Scientist: The target is a Streptomyces SMI1/KNR4 family protein: MNNHIETLRALLPLGEPRGGRMDWGRVEAGICSSLPRDYKELIDSCGGGLVDEYLLLLEPGSSHRAYDLERVLGQRLEANEILWDLEPPPPEVTEDNARLIPWATTDNGEYLYWAAAKGVPPEEWRVLINDASSTVWETYGMTCTEFLASVLNRNITSNILWSRFPLEEHTFRSVREM

The starting minibinder is: MEKEDAANKIIEAAESAEDDDDFEEAQKFLKKLYKKGLLDNTEYSRKLIIIILSAGAHQYERVKKIIRELKKEED

Predicted complex (target, then binder):
Amino acid sequence: MNNHIETLRALLPLGEPRGGRMDWGRVEAGICSSLPRDYKELIDSCGGGLVDEYLLLLEPGSSHRAYDLERVLGQRLEANEILWDLEPPPPEVTEDNARLIPWATTDNGEYLYWAAAKGVPPEEWRVLINDASSTVWETYGMTCTEFLASVLNRNITSNILWSRFPLEEHTFRSVREM
Amino acid sequence: MEKEDAANKIIEAAESAEDDDDFEEAQKFLKKLYKKGLLDNTEYSRKLIIIILSAGAHQYERVKKIIRELKKEED
Repeated sequence: MNNHIETLRALLPLGEPRGGRMDWGRVEAGICSSLPRDYKELIDSCGGGLVDEYLLLLEPGSSHRAYDLERVLGQRLEANEILWDLEPPPPEVTEDNARLIPWATTDNGEYLYWAAAKGVPPEEWRVLINDASSTVWETYGMTCTEFLASVLNRNITSNILWSRFPLEEHTFRSVREM
Repeated sequence: MEKEDAANKIIEAAESAEDDDDFEEAQKFLKKLYKKGLLDNTEYSRKLIIIILSAGAHQYERVKKIIRELKKEED
């Protein structure tokens, strides 16, 4: 069992475990990429939802369009095609040939990605954060569950994410309740 | 379409958005005009593109406020 998911359950009111498991084979075929095991476990456990009224944890095929990883991925690919004409992409894209796969967004236009570098196992992908103006990047050598647990515990602080995040009293609102 | 006119049309589309679908259409319209070379290379147009394309569709009300601030800076 993933240690960071247990930490997240202690910090967040994740609610009832999700009934049934996602067909990850179909999801991964549809996006033409494997996904990290810890992310799959997290989504199978709680689905997508809103963390601390700010961070949108994405879920493939979500009924809520803002939380649908597959939709956000397509939108980001199209947007970045233009935005990277205006602002340089991060070195993970230009030097490591990484594909950016979003796993969370925010209420303020920040995006959290994996840098899916070719030949790197998904469990070793780094977390990247892009600011709301698409000009500043942060990179973390962590899995998404480790990153989320660490920021909620205030063990790390992002200079990009909202300064009031995380909340003192953590919340989670499942997409199923929206 | 003149380039100044293109930026104004994009602003009109974004400001008139009443839901997520309207805003997604504004984003598609911007992408179409950009790919046709109809937006100039001014700082104003660059900021407009970034504001509209960086946002998720659910944030259209916030984007409208940011566009108003951008318009004040331009004059």

Colleague: Every structure and outcome here comes from computational prediction, with nothing measured in an assay.

Scientist: What about the binder replacements tyrosine 34 to phenylalanine and leucine 53 to arginine?

Colleague: The calculation strongly disfavors them, leaving no reliable pose. Originally, Tyr34 hydrogen-bonds to target Asp85 and Leu53 rests against target Ile82 and Leu83. Losing the hydroxyl or putting charge on that hydrophobic patch could be responsible.

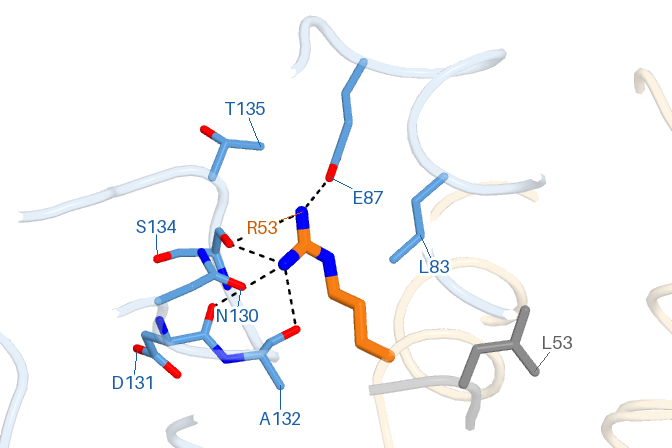
Leucine 53 to arginine near target Leu83, Glu87 and Ala132, with the old side chain gray, the new orange and target residues blue. The close-ups each come from a single predicted structure, whose polar contacts are dashed; the discussion ignores those that don't recur across predictions.

Scientist: And arginine 62 to histidine, in the fourth helix?

Colleague: It comes out behind. Both side chains only graze target Asn108, and the binder gains hydrogen bonds elsewhere, so contacts don't explain it.

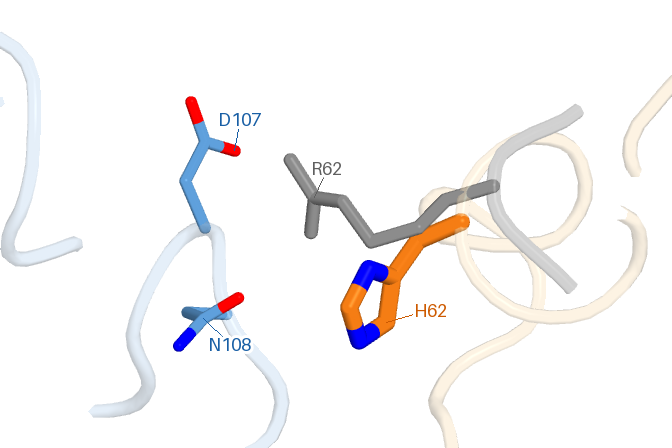
Arginine 62 to histidine, with target Asp107 and Asn108.

Scientist: Arginine 46 to isoleucine, in the third helix?

Colleague: That falls far behind, with no dependable placement. Arg46 lies against target Leu86, but a shorter, branched hydrophobic group apparently cannot substitute.

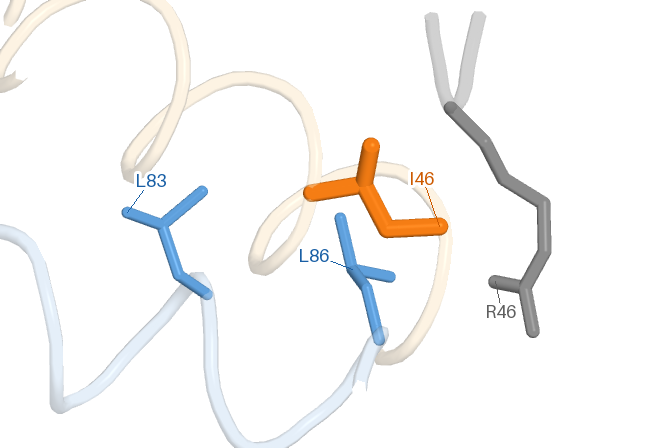
Arginine 46 to isoleucine, overlaid on the earlier pose, with target Leu83 and Leu86.

Scientist: Tyrosine 34 to valine, in the second helix?

Colleague: The calculation disfavors it. Valine keeps the contact with target Ile82 but loses the hydrogen bond to Asp85, suggesting that tyrosine's reach and hydroxyl matter.

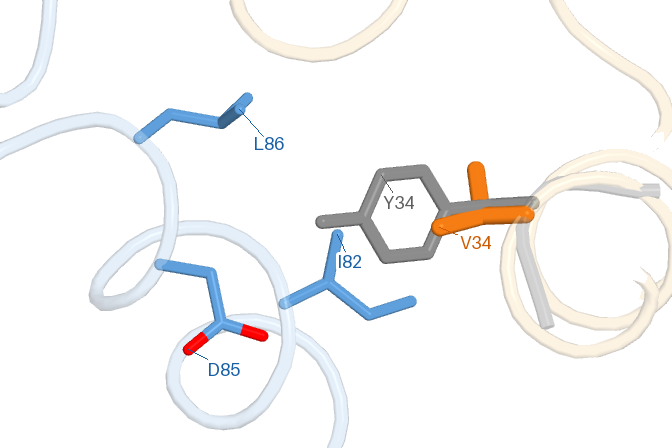
Tyrosine 34 to valine, with target Ile82, Asp85 and Leu86.

Scientist: Leucine 53 to tyrosine, with glutamine 59 to arginine?

Colleague: This design is heavily disfavored, and its pose is uncertain. Tyrosine may crowd leucine's hydrophobic site, while arginine may disrupt Gln59's hydrogen bond to the backbone of target Asp107. The effects can't be separated.

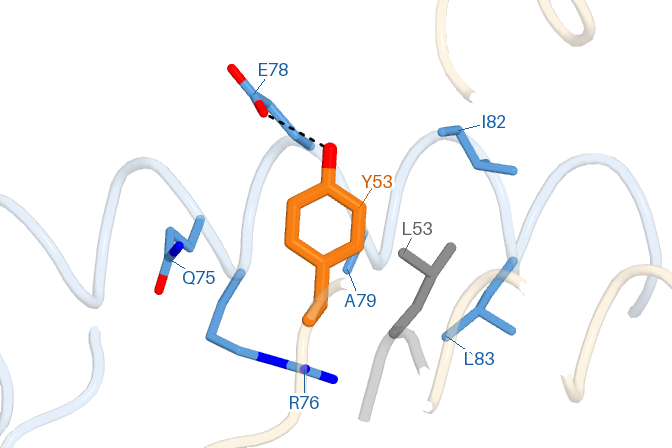
Leucine 53 to tyrosine, with target Arg76, Ala79, Ile82 and Leu83.

Scientist: Arginine 46 to methionine?

Colleague: It comes out far behind, again without a trustworthy pose. Since neither hydrophobic substitute serves beside target Leu86, arginine's charged, hydrogen-bonding tip probably counts.

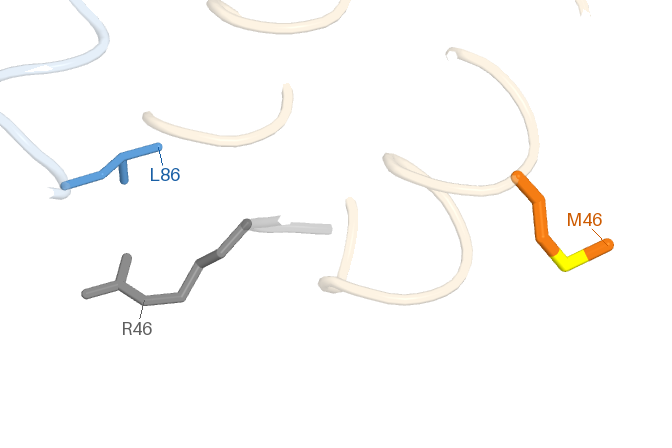
Arginine 46 to methionine, overlaid on the earlier pose, with target Leu86.

Scientist: Aspartate 21 to glutamate, in the second helix?

Colleague: The prediction is essentially unchanged, so Asp21 stays. Both acids form a salt bridge with target Arg65, and glutamate's extra packing there brings no evident benefit.

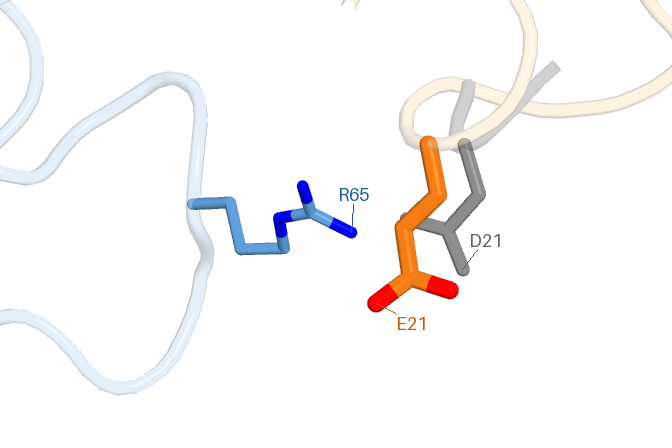
Aspartate 21 to glutamate, with target Arg65.

Scientist: Lysine 31 to glutamate, along the same helix?

Colleague: It is favored by the calculation and becomes the baseline. Surprisingly, a salt bridge with target Glu78 gives way to neighboring negative charges, while packing on Ile82 persists. New hydrogen bonds, from binder Ala55 to target Tyr111 and binder His58 to target Asp107, may compensate.

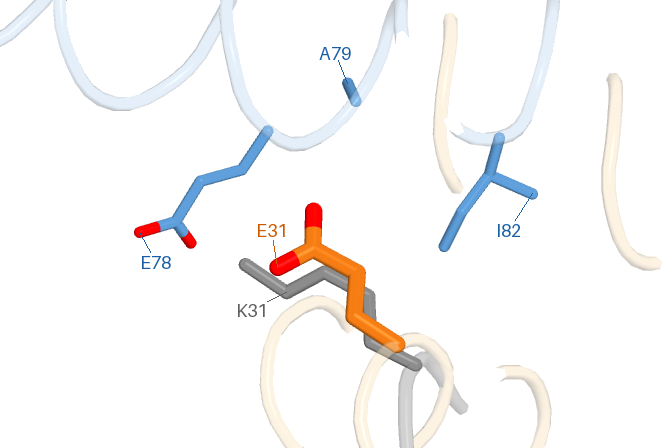
Lysine 31 to glutamate, with target Glu78, Ala79 and Ile82.

Scientist: Glutamate 24 to glutamine, plus tyrosine 34 to arginine?

Colleague: They trail the baseline badly, with no reliable pose. Neutral glutamine cannot keep Glu24's salt bridges to target Arg65 and Arg71, and arginine removes the ring resting on target Ile82. Either could hurt.

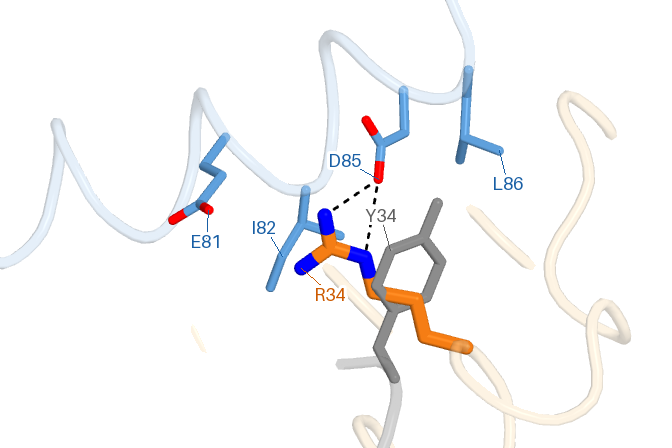
Tyrosine 34 to arginine, with target Glu81, Ile82, Asp85 and Leu86.

Scientist: Histidine 58 to asparagine and arginine 62 to glutamine?

Colleague: The pair is strongly disfavored. Loop residue 58 trades its hydrogen bond with target Asp107 for contact with Ala66, and Gln62 bonds to the backbone of target Gly109. Binder Gln59 also loses its hold on target Asp107 and Asn108, so loosening there is a plausible cause.

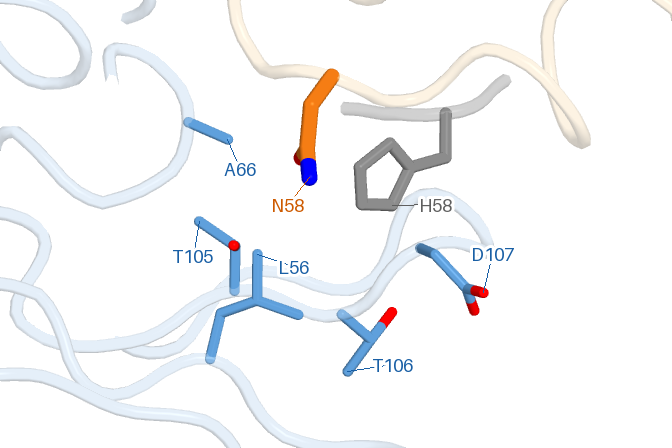
Histidine 58 to asparagine, with target Leu56, Ala66 and Asp107.

Scientist: Alanine 55 to asparagine, in that loop?

Colleague: It finishes well behind in the prediction, a large setback. The backbone hydrogen bond to target Tyr111 disappears, as does binder Ser54's bond to target Ser134. A larger side chain may keep the loop from settling.

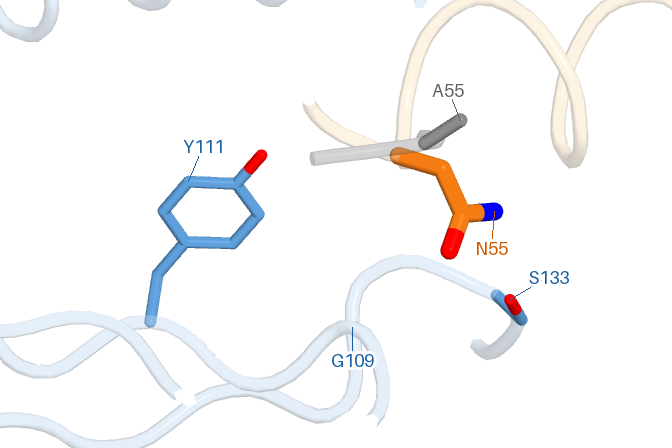
Alanine 55 to asparagine, with target Gly109, Tyr111 and Ser133.

Scientist: Isoleucine 50 to lysine, with glutamine 59 to asparagine?

Colleague: This design comes out ahead and is the new baseline, retaining Glu31. Ile50 contacted target Leu83 and Leu86; lysine's hydrocarbon stem keeps Leu83 while its charged end pairs with Glu87. Asn59 packs against target Asp107 and Asn108 without glutamine's hydrogen bond. The salt bridge is an appealing explanation, but neither replacement is isolated.

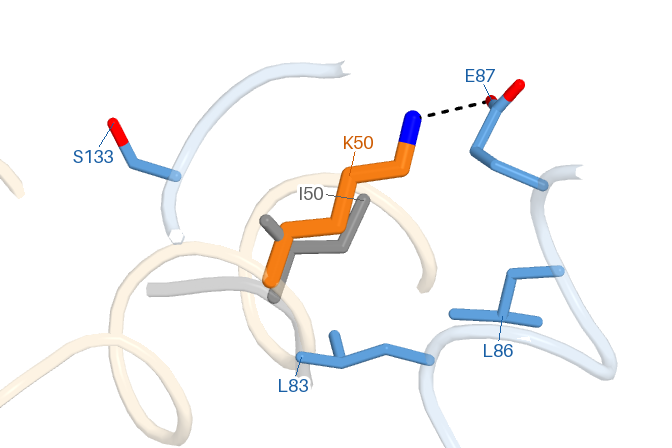
Isoleucine 50 to lysine, with target Leu83, Leu86, Glu87 and Ser133.

Scientist: Aspartate 20 to glutamine and glycine 56 to proline?

Colleague: The calculation disfavors them sharply. Residue 20 has no consistent target contact either way. Residue 56 stops brushing target Tyr111, the binder shifts, and Ala55 loses its bond to that tyrosine. Proline's rigidity might distort the loop.

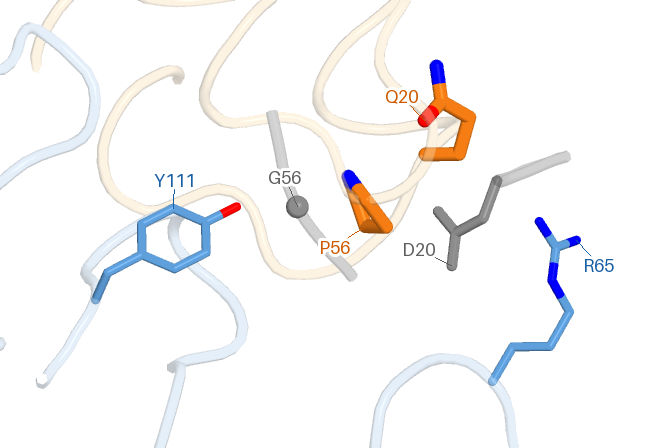
Glycine 56 to proline and aspartate 20 to glutamine, with target Arg65 and Tyr111.

Scientist: Aspartate 21 to leucine, with alanine 55 to valine?

Colleague: They come out behind. Leucine touches target Arg65 without a salt bridge, although binder Asp20 supplies one. Valine meets target Gly109 but loses the backbone bond to Tyr111. Either replacement could contribute.

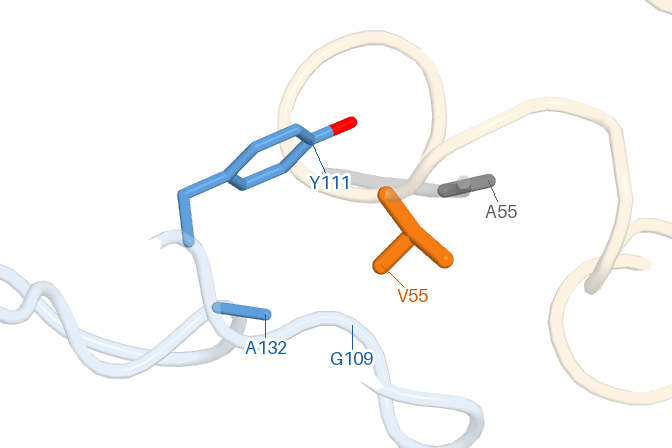
Alanine 55 to valine, with target Gly109, Tyr111 and Ala132.

Scientist: Aspartate 20 to glutamine alone?

Colleague: It is disfavored, though less than with Pro56, suggesting proline adds its own cost. Glutamine merely skims target Ala66, so direct contacts explain little; losing negative charge near target Arg65 may matter.

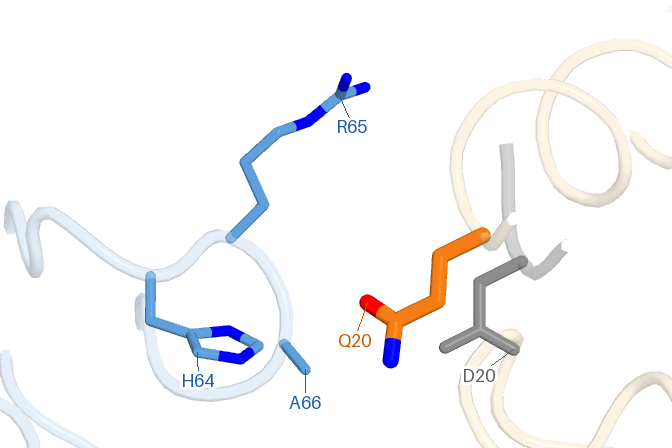
Aspartate 20 to glutamine, with target His64, Arg65 and Ala66.

Scientist: Which design is best overall?

Colleague: The one carrying Glu31, Lys50 and Asn59, which comes out ahead of the start with a confidently predicted interface: MEKEDAANKIIEAAESAEDDDDFEEAQKFLEKLYKKGLLDNTEYSRKLIKIILSAGAHNYERVKKIIRELKKEED

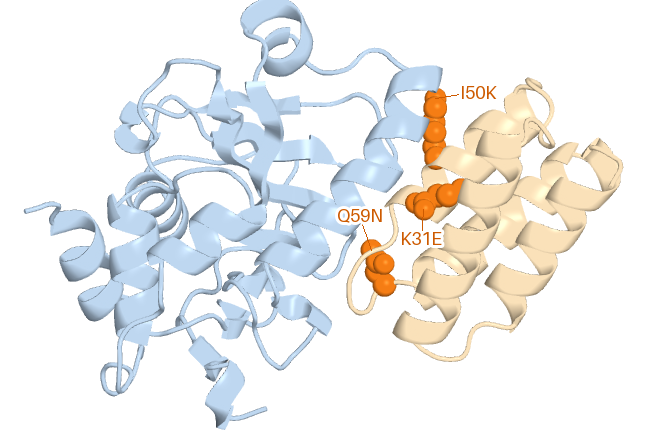
The final complex, with the target pale blue, the binder pale orange and replaced side chains as orange spheres.

Scientist: What does this target want from a binder?

Colleague: The predictions favor covering its hydrophobic Ile82, Leu83 and Leu86 with binder Tyr34, Ile49 and Leu53, with tyrosine's hydroxyl reaching target Asp85. Around that patch, they favor acids at binder positions 21 and 24 facing target Arg65 and Arg71, and long positive side chains at 46 and 50 facing target Glu87. Binder position 31 prefers glutamate to lysine, despite target Glu78 nearby.

They also favor keeping binder Ala55 and Gly56 small, preserving the backbone bonds from Ser54 and Ala55 to target Tyr111, with binder Asn59 and Arg62 beside target Asn108. Avoid hydrophobic replacements at 46, valine at 34, glutamine at 20, histidine at 62, and bulk or rigidity at 55 and 56. Large or charged residues at 53 also look risky, though that evidence comes only from paired replacements.